# Side-chain changes in a minibinder against a MarR family protein

The site on this MarR family protein from Pseudomonadota posed a problem of mixed chemistry. Its mostly helical surface was rich in leucine and other nonpolar side chains, but it also presented an aspartate and an arginine. A binder had to cover the greasy surface while accommodating charged groups of opposite sign.

Target sequence: MPGIAEYLLGQTRSRVLAALLLHPEKALHVRELARLTGASAGSLHRELRGLSDAGLLLRSEVGRQVHYQANTQSPVFNDLAGLLRKTAGVARTA

Starting 63-residue minibinder: LSLESLARIAEFTFKLALGWPLEEVVQAYRFAYGELSKRSPRLARRVRRAFRRFLRRWRRAHQ

Modelled complex:
């Protein structure tokens, strides 16, 4: 049964955002996010760029690697983190 | 999840969804509008206006 985050954001984006927004102090590169979410690296590059362009993520380059981190100053950060905390930490079955 | 938060998340989703399959954006809209219309017609109308703006952008981008 899809949860609220999956209806609003889709499954892959919900997983990506949970990995970043629930640990806002961490910057993760694309390979780490692919491992944590199960998503392909190709689809993640597109998704992460779009989220950064929308102001929800901060993009940085360290050497030749691109890292992403939650932008806690985004107007929707608290809303999204709150939603994701409920769905990421709660068993889906009763 | 407050009604205001649901509306803000839906509006944010429409801003980033230009490259999504349209069916996914419609699903997000129907969910948000359905939940909001039960308890706050004002917030539901706000989300509908944002969705209409998204549809205009989507049509221009996909001509």
């Amino acid at each position: 049964m899809p949860g609220i985050a999956e209806y609003l954001l889709g499954q892959t984006r919900s997983r990506v955002l949970a990995a970043l927004l629930l640990h806002p102090e961490k910057a993760l590169h694309v390979r780490e996010l692919a491992r944590l979410t199960g998503a392909s690296a190709g689809s993640l590059h597109r998704e992460l760029r779009g989220l950064s362009d929308a102001g929800l993520l901060l993009r940085s380059e360290v050497g030749r690697q691109v890292h992403y981190q939650a932008n806690t100053q985004s107007p929707v950060f608290n809303d999204l983190a709150g939603l994701l905390r409920k769905t990421a930490g709660v068993a889906r079955t009763a | 999840l407050s009604l205001e938060s649901l509306a803000r998340i839906a509006e944010f989703t429409f801003k980033l969804a230009l490259g999504w399959p349209l069916e996914e954006v419609v699903q997000a809209y129907r969910f948000a509008y359905g939940e909001l219309s039960k308890r706050s017609p004002r917030l539901a109308r706000r989300v509908r206006r944002a969705f209409r703006r998204f549809l205009r952008r989507w049509r221009r981008a996909h001509q």

All structures and binding outcomes described here were computed predictions, with no affinity measurements behind them. Each step made one change to the parent sequence, meaning the best design up to that point, and was compared with it.

In the starting model, the binder met the target through its N-terminal residue, its first two helices and the loop between them. Helix 1 lay against target residues that included L51, V76, D79 and L80, while helix 2 faced target I4, Y7, L8 and R13.

## 1. F12H

The first change put histidine in place of binder F12, a helix 1 residue that rested against target A54, L56, V76 and L80. Predicted binding was reduced, and the parent sequence was kept. H12 still reached target L56 and V76 but lost L80 and A54, the latter now touched by binder L16. The smaller, more polar ring probably covered this hydrophobic patch less well.

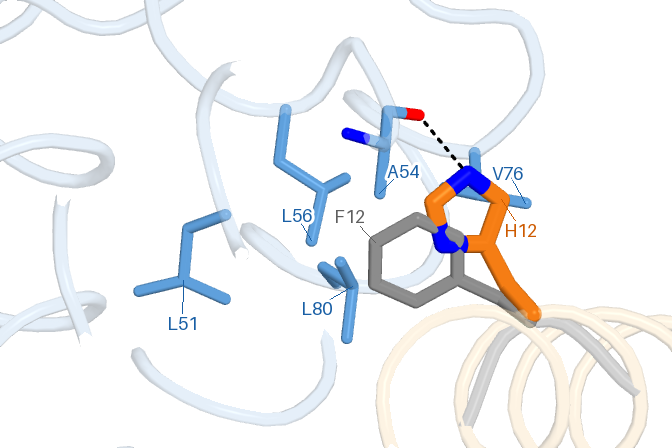
F12H is shown with target L51, A54, L56, V76 and L80, with the old side chain in gray, the new one in orange and target residues in blue. Here and below, any dashes link polar atoms that lie close in one sampled model; the discussion ignores those that don't recur across predictions.

## 2. F31N

Binder F31, in helix 2, lay against target I4, Y7 and L8 and was changed to asparagine. Predicted affinity decreased sharply, and the change was dropped. The variant could not be placed reliably on the target, so its contacts were unknown. A short polar amide was presumably a poor substitute for a broad nonpolar ring.

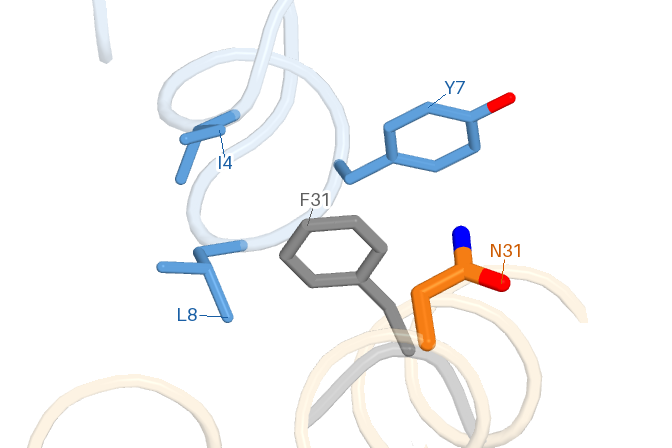
F31N is overlaid on the parent's pose beside target I4, Y7 and L8.

## 3. L1Y

Tyrosine replaced binder L1, which touched target I4 and L83 from the N-terminal loop. The variant ranked far lower and was discarded. No dependable binding arrangement emerged. A rigid ring with a polar tip may have fitted poorly against these aliphatic side chains.

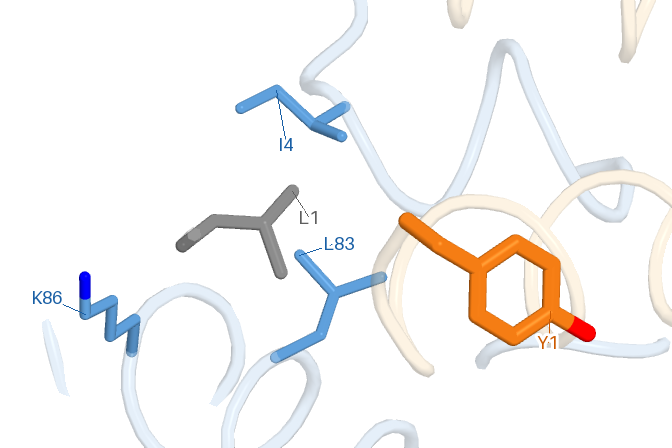
L1Y is laid onto the parent's pose near target I4, L83 and K86.

## 4. L1M

The same binder leucine, in contact with target I4 and L83, was next changed to methionine. This was computed to be favorable, and L1M entered the parent sequence. M1 touched the same target residues, so the contacts alone did not explain the gain. Its flexible, unbranched chain may have settled against them more easily.

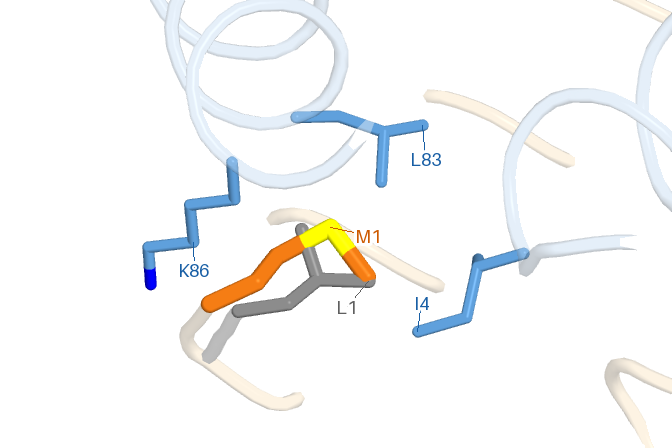
L1M is shown with target I4, L83 and K86.

## 5. R48E

Binder R48, in helix 3, had no persistent contact with the target, and a change to glutamate reversed its charge. Predicted binding was essentially unchanged, so the parent sequence stood. E48 likewise made no lasting contact, consistent with a position outside the interface.

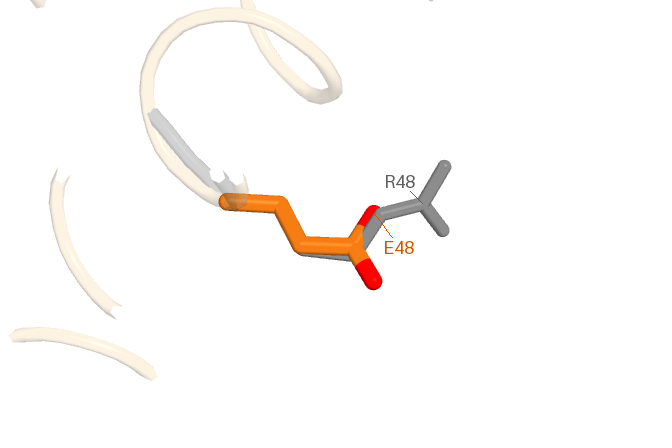
R48E is shown with no target residue close enough to be drawn.

## 6. R8Y

Binder R8, in helix 1, formed a salt bridge with target D79 and was replaced by tyrosine. The change was predicted to diminish binding greatly and was not kept. The variant's position on the target was uncertain. Neutral tyrosine could not supply a countercharge to the aspartate, which was the likely cost.

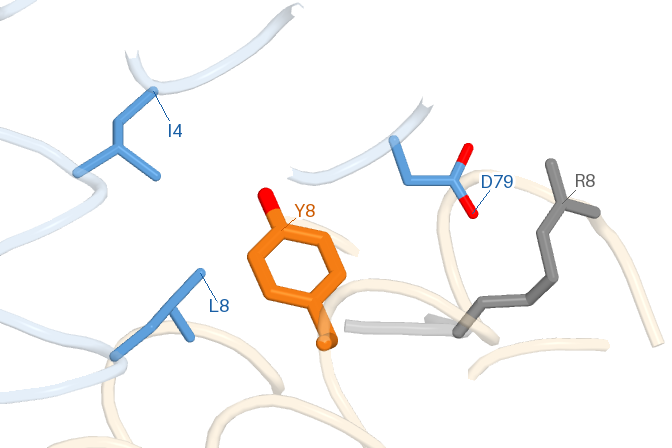
R8Y is superimposed on the parent's pose with target I4, L8 and D79.

## 7. S5G

Glycine replaced binder S5, a helix 1 residue that sat against target D79 and hydrogen-bonded to it. Predicted binding was strongly reduced, and serine was retained. G5 only grazed the aspartate. Loss of the hydroxyl probably accounted for part of the effect, and glycine's flexibility may also have loosened the helix.

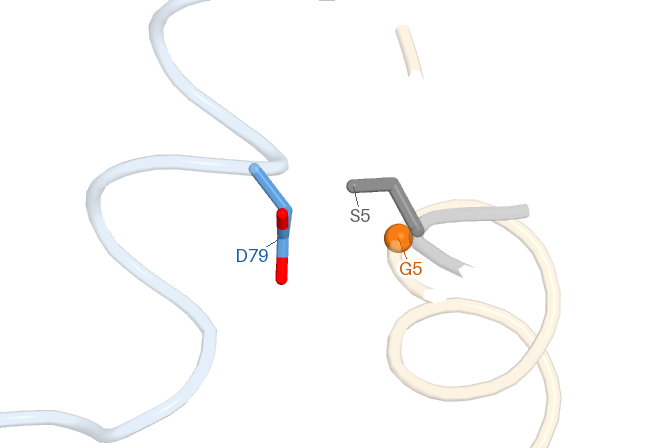
S5G is shown beside target D79.

## 8. F31Q

This step changed binder F31, the ring against target I4, Y7 and L8, to glutamine. It was computed to be highly unfavorable and was rejected. Q31 kept only target Y7. Elsewhere, binder M1 lost target I4 and binder L6 lost target L8, suggesting that the phenylalanine helped hold a larger hydrophobic cluster together.

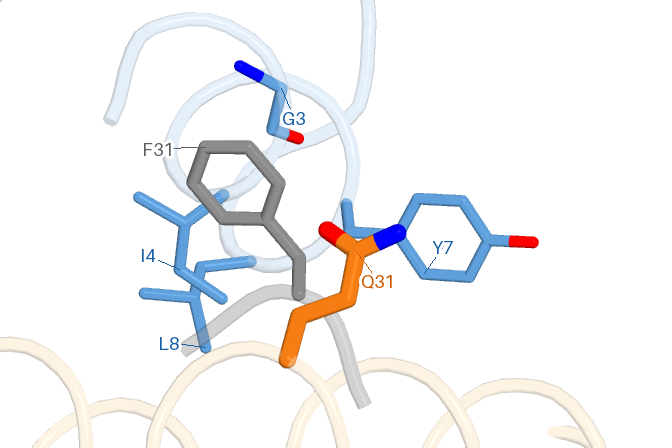
F31Q is shown with target G3, I4, Y7 and L8.

## 9. M1W

Binder M1, which contacted target I4 and L83, was changed to tryptophan. Predicted affinity decreased, and methionine stayed. W1 reached the same target residues, so no missing contact accounted for the result. Together with L1Y, it suggested that this position suited aliphatic chains better than bulky rings.

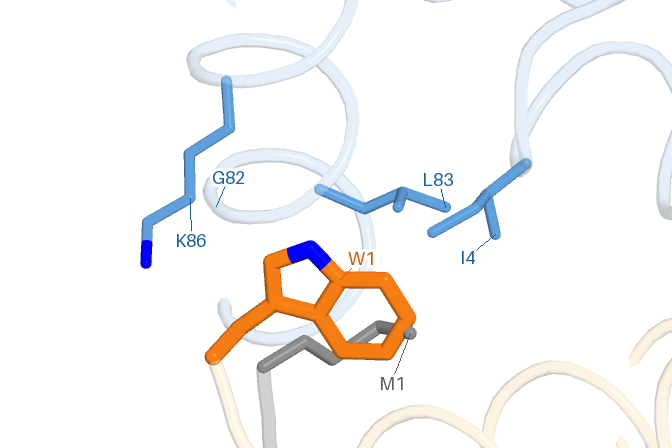
M1W is shown with target I4, G82, L83 and K86.

## 10. W20V

Binder W20, in the loop between helices 1 and 2, leaned on target L9 and R13 and was replaced by valine. The variant ranked lower and was set aside. V20 made only marginal contact with target R13, and binder L16 lost target L51. Valine was probably too short to span the surface that the indole had covered.

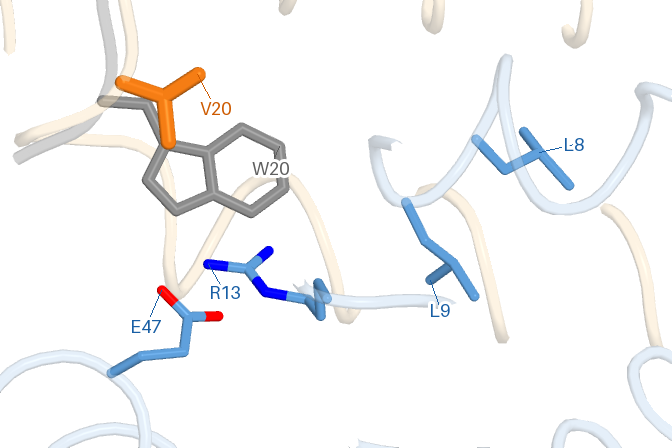
W20V is shown with target L8, L9, R13 and E47.

## 11. T13V

Valine replaced binder T13 in helix 1. This threonine had hydrogen-bonded to the backbone of target L8 in the starting model, but in the current parent it only brushed target L8 and L9. Predicted binding was improved, and T13V was carried forward with L1M.

V13 touched those residues just as lightly, and binder I9 lost its contact with target L8, so the contacts offered no explanation. One possibility was that exchanging a hydroxyl for a methyl, with little change of shape, lowered the cost of excluding water beside the leucines.

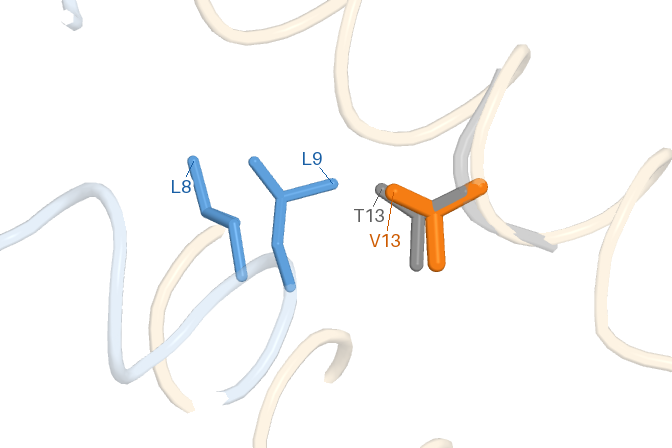
T13V is shown next to target L8 and L9.

## 12. R8E

Binder R8, the salt-bridge partner of target D79, was changed to glutamate. Predicted affinity decreased steeply, and arginine was retained. The complex could not be modelled with confidence. Repulsion between the carboxylates was plausible, although the result with tyrosine suggested that losing the arginine was costly in itself.

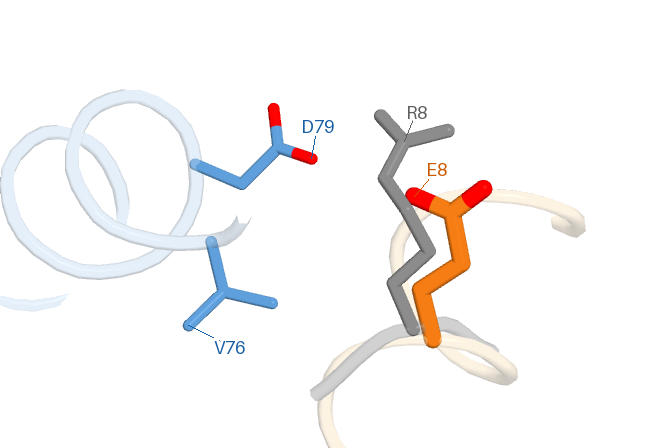
R8E is shown with target V76 and D79.

## 13. L16T

Threonine replaced binder L16, which met target L51 from helix 1. The variant ranked about level with the parent sequence and was not adopted. T16 only skimmed target L51 and A54, while binder F12 gained contact with target L51. The neighboring ring may have compensated for the smaller side chain.

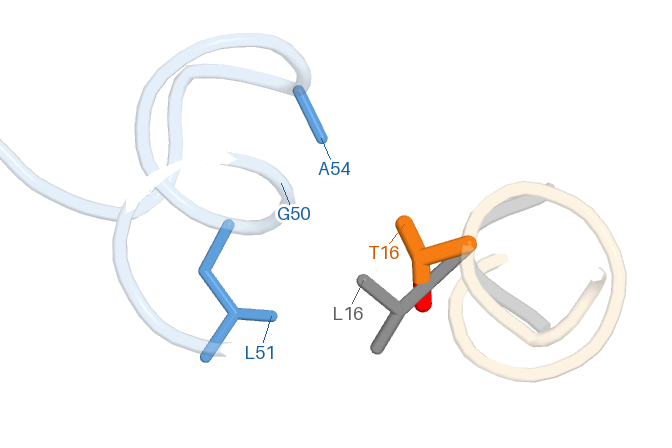
L16T is shown with target G50, L51 and A54.

## 14. F31P

Proline was substituted for binder F31, in contact with target I4, Y7 and L8. Predicted binding was greatly reduced, and the change was discarded. No trustworthy placement was obtained. Besides removing the aromatic ring, proline lacked the backbone NH used in helical hydrogen bonding and may have distorted helix 2.

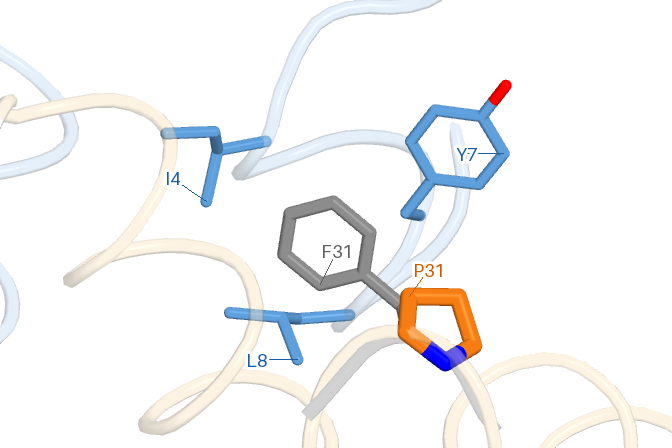
F31P is overlaid on the parent's pose with target I4, Y7 and L8.

## 15. A28E

Binder A28, in helix 2, was tucked against target L8 and was changed to glutamate. This was computed to be strongly unfavorable, so alanine remained. The variant had no well-defined bound position. A longer, charged side chain probably found neither room nor a polar partner against the leucine.

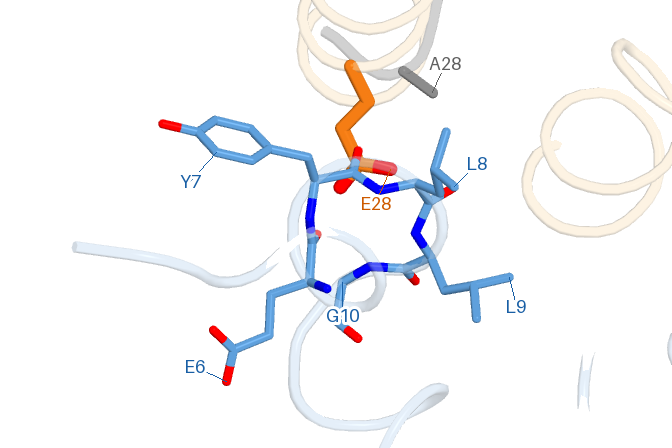
A28E is laid onto the parent's pose near target E6, Y7, L8, L9 and G10.

## 16. F31W

Binder F31, against target I4, Y7 and L8, was changed to tryptophan. The variant ranked far lower and was not retained. W31 touched the same residues, but the binder shifted on the target and binder Q27 lost target Y7. The larger ring apparently could not fit without displacing its surroundings, implying that size mattered here as well as hydrophobicity.

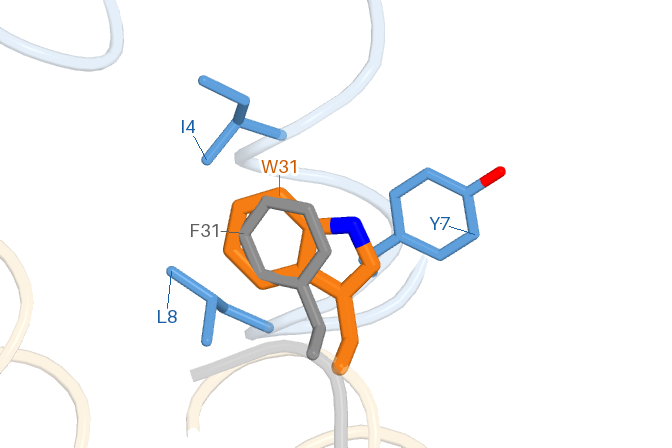
F31W is shown with target I4, Y7 and L8.

## 17. Q27I

Isoleucine replaced binder Q27, a helix 2 residue lying against target Y7. The change was predicted to boost binding and joined L1M+T13V in the parent sequence. I27 kept the same partner. Since no new contact appeared, the gain may have come from offering the tyrosine ring a hydrocarbon surface in place of a polar amide.

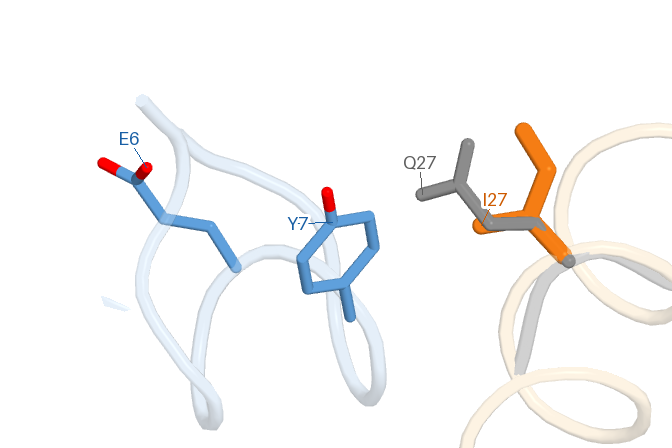
Q27I is shown beside target E6 and Y7.

## 18. E24A

Binder E24, in helix 2, formed a salt bridge with target R13 and was changed to alanine. Predicted affinity decreased by a wide margin, and glutamate was kept. How the variant would sit on the target was unresolved. Alanine could not pair with the arginine, suggesting that this salt bridge helped to position helix 2.

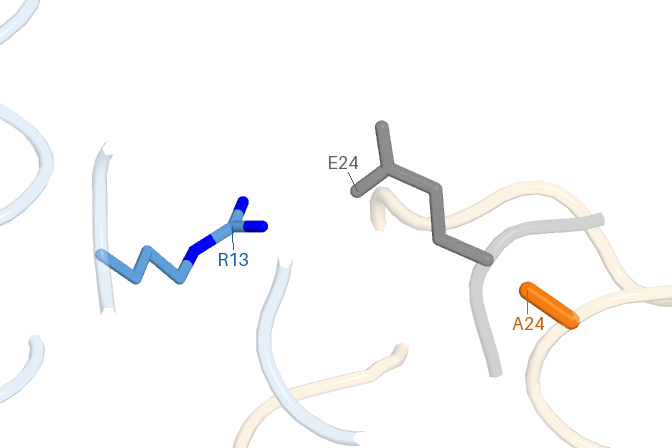
E24A is shown with target R13.

## 19. M1W

Tryptophan again replaced binder M1, which touched target I4 and L83, this time in a parent sequence containing T13V+Q27I. Predicted binding was sharply reduced, and methionine was retained. W1 kept both partners and added target K86, while binder L16 lost target G50. The indole may have disturbed the seating of helix 1, although the contacts did not establish why the penalty exceeded that in step 9.

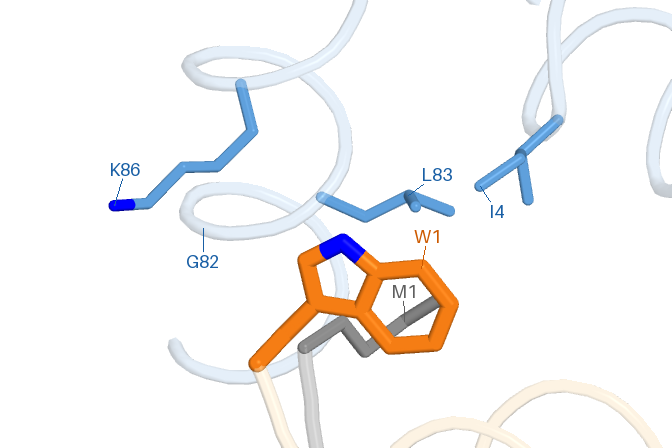
M1W is shown near target I4, G82, L83 and K86.

## The final design and the preferences of the site

The best design carried L1M+T13V+Q27I. It ranked far higher than the starting design, and its interface was predicted with confidence.

Final sequence: MSLESLARIAEFVFKLALGWPLEEVVIAYRFAYGELSKRSPRLARRVRRAFRRFLRRWRRAHQ

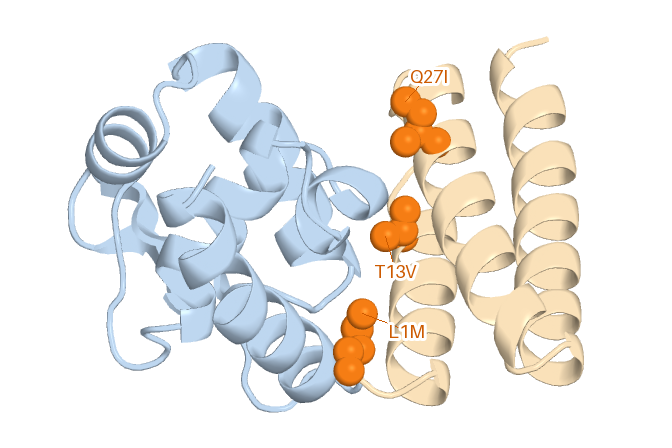
The whole final complex is shown with the target in pale blue, the binder in pale orange and the side chains of L1M+T13V+Q27I as orange spheres.

The predictions favored a closely fitted hydrophobic face on the binder. Phenylalanine at position 31, against target I4, Y7 and L8, was strongly preferred to polar amides, proline and the larger tryptophan. Binder F12, over target A54, L56, V76 and L80, was preferred to histidine, and binder W20, on target L9 and R13, to valine. The small binder A28 suited target L8 far better than glutamate did. Binder L6 and I9 also contributed nonpolar contacts but were never varied.

The predictions also favored a partner for each of the site's main charges: binder S5 and R8 for target D79, and binder E24 for target R13. Every replacement at these positions carried a large computed penalty, whereas threonine at binder position 16 and a charge reversal at position 48 were tolerated.

The predicted gains came from nonpolar side chains close in size to those they replaced: methionine at binder position 1, valine at 13 and isoleucine at 27. The changes to avoid, on this computed evidence, were aromatic rings at position 1, an acidic residue at 28, a smaller or larger side chain at 31, and loss of the polar partners of target D79 and R13.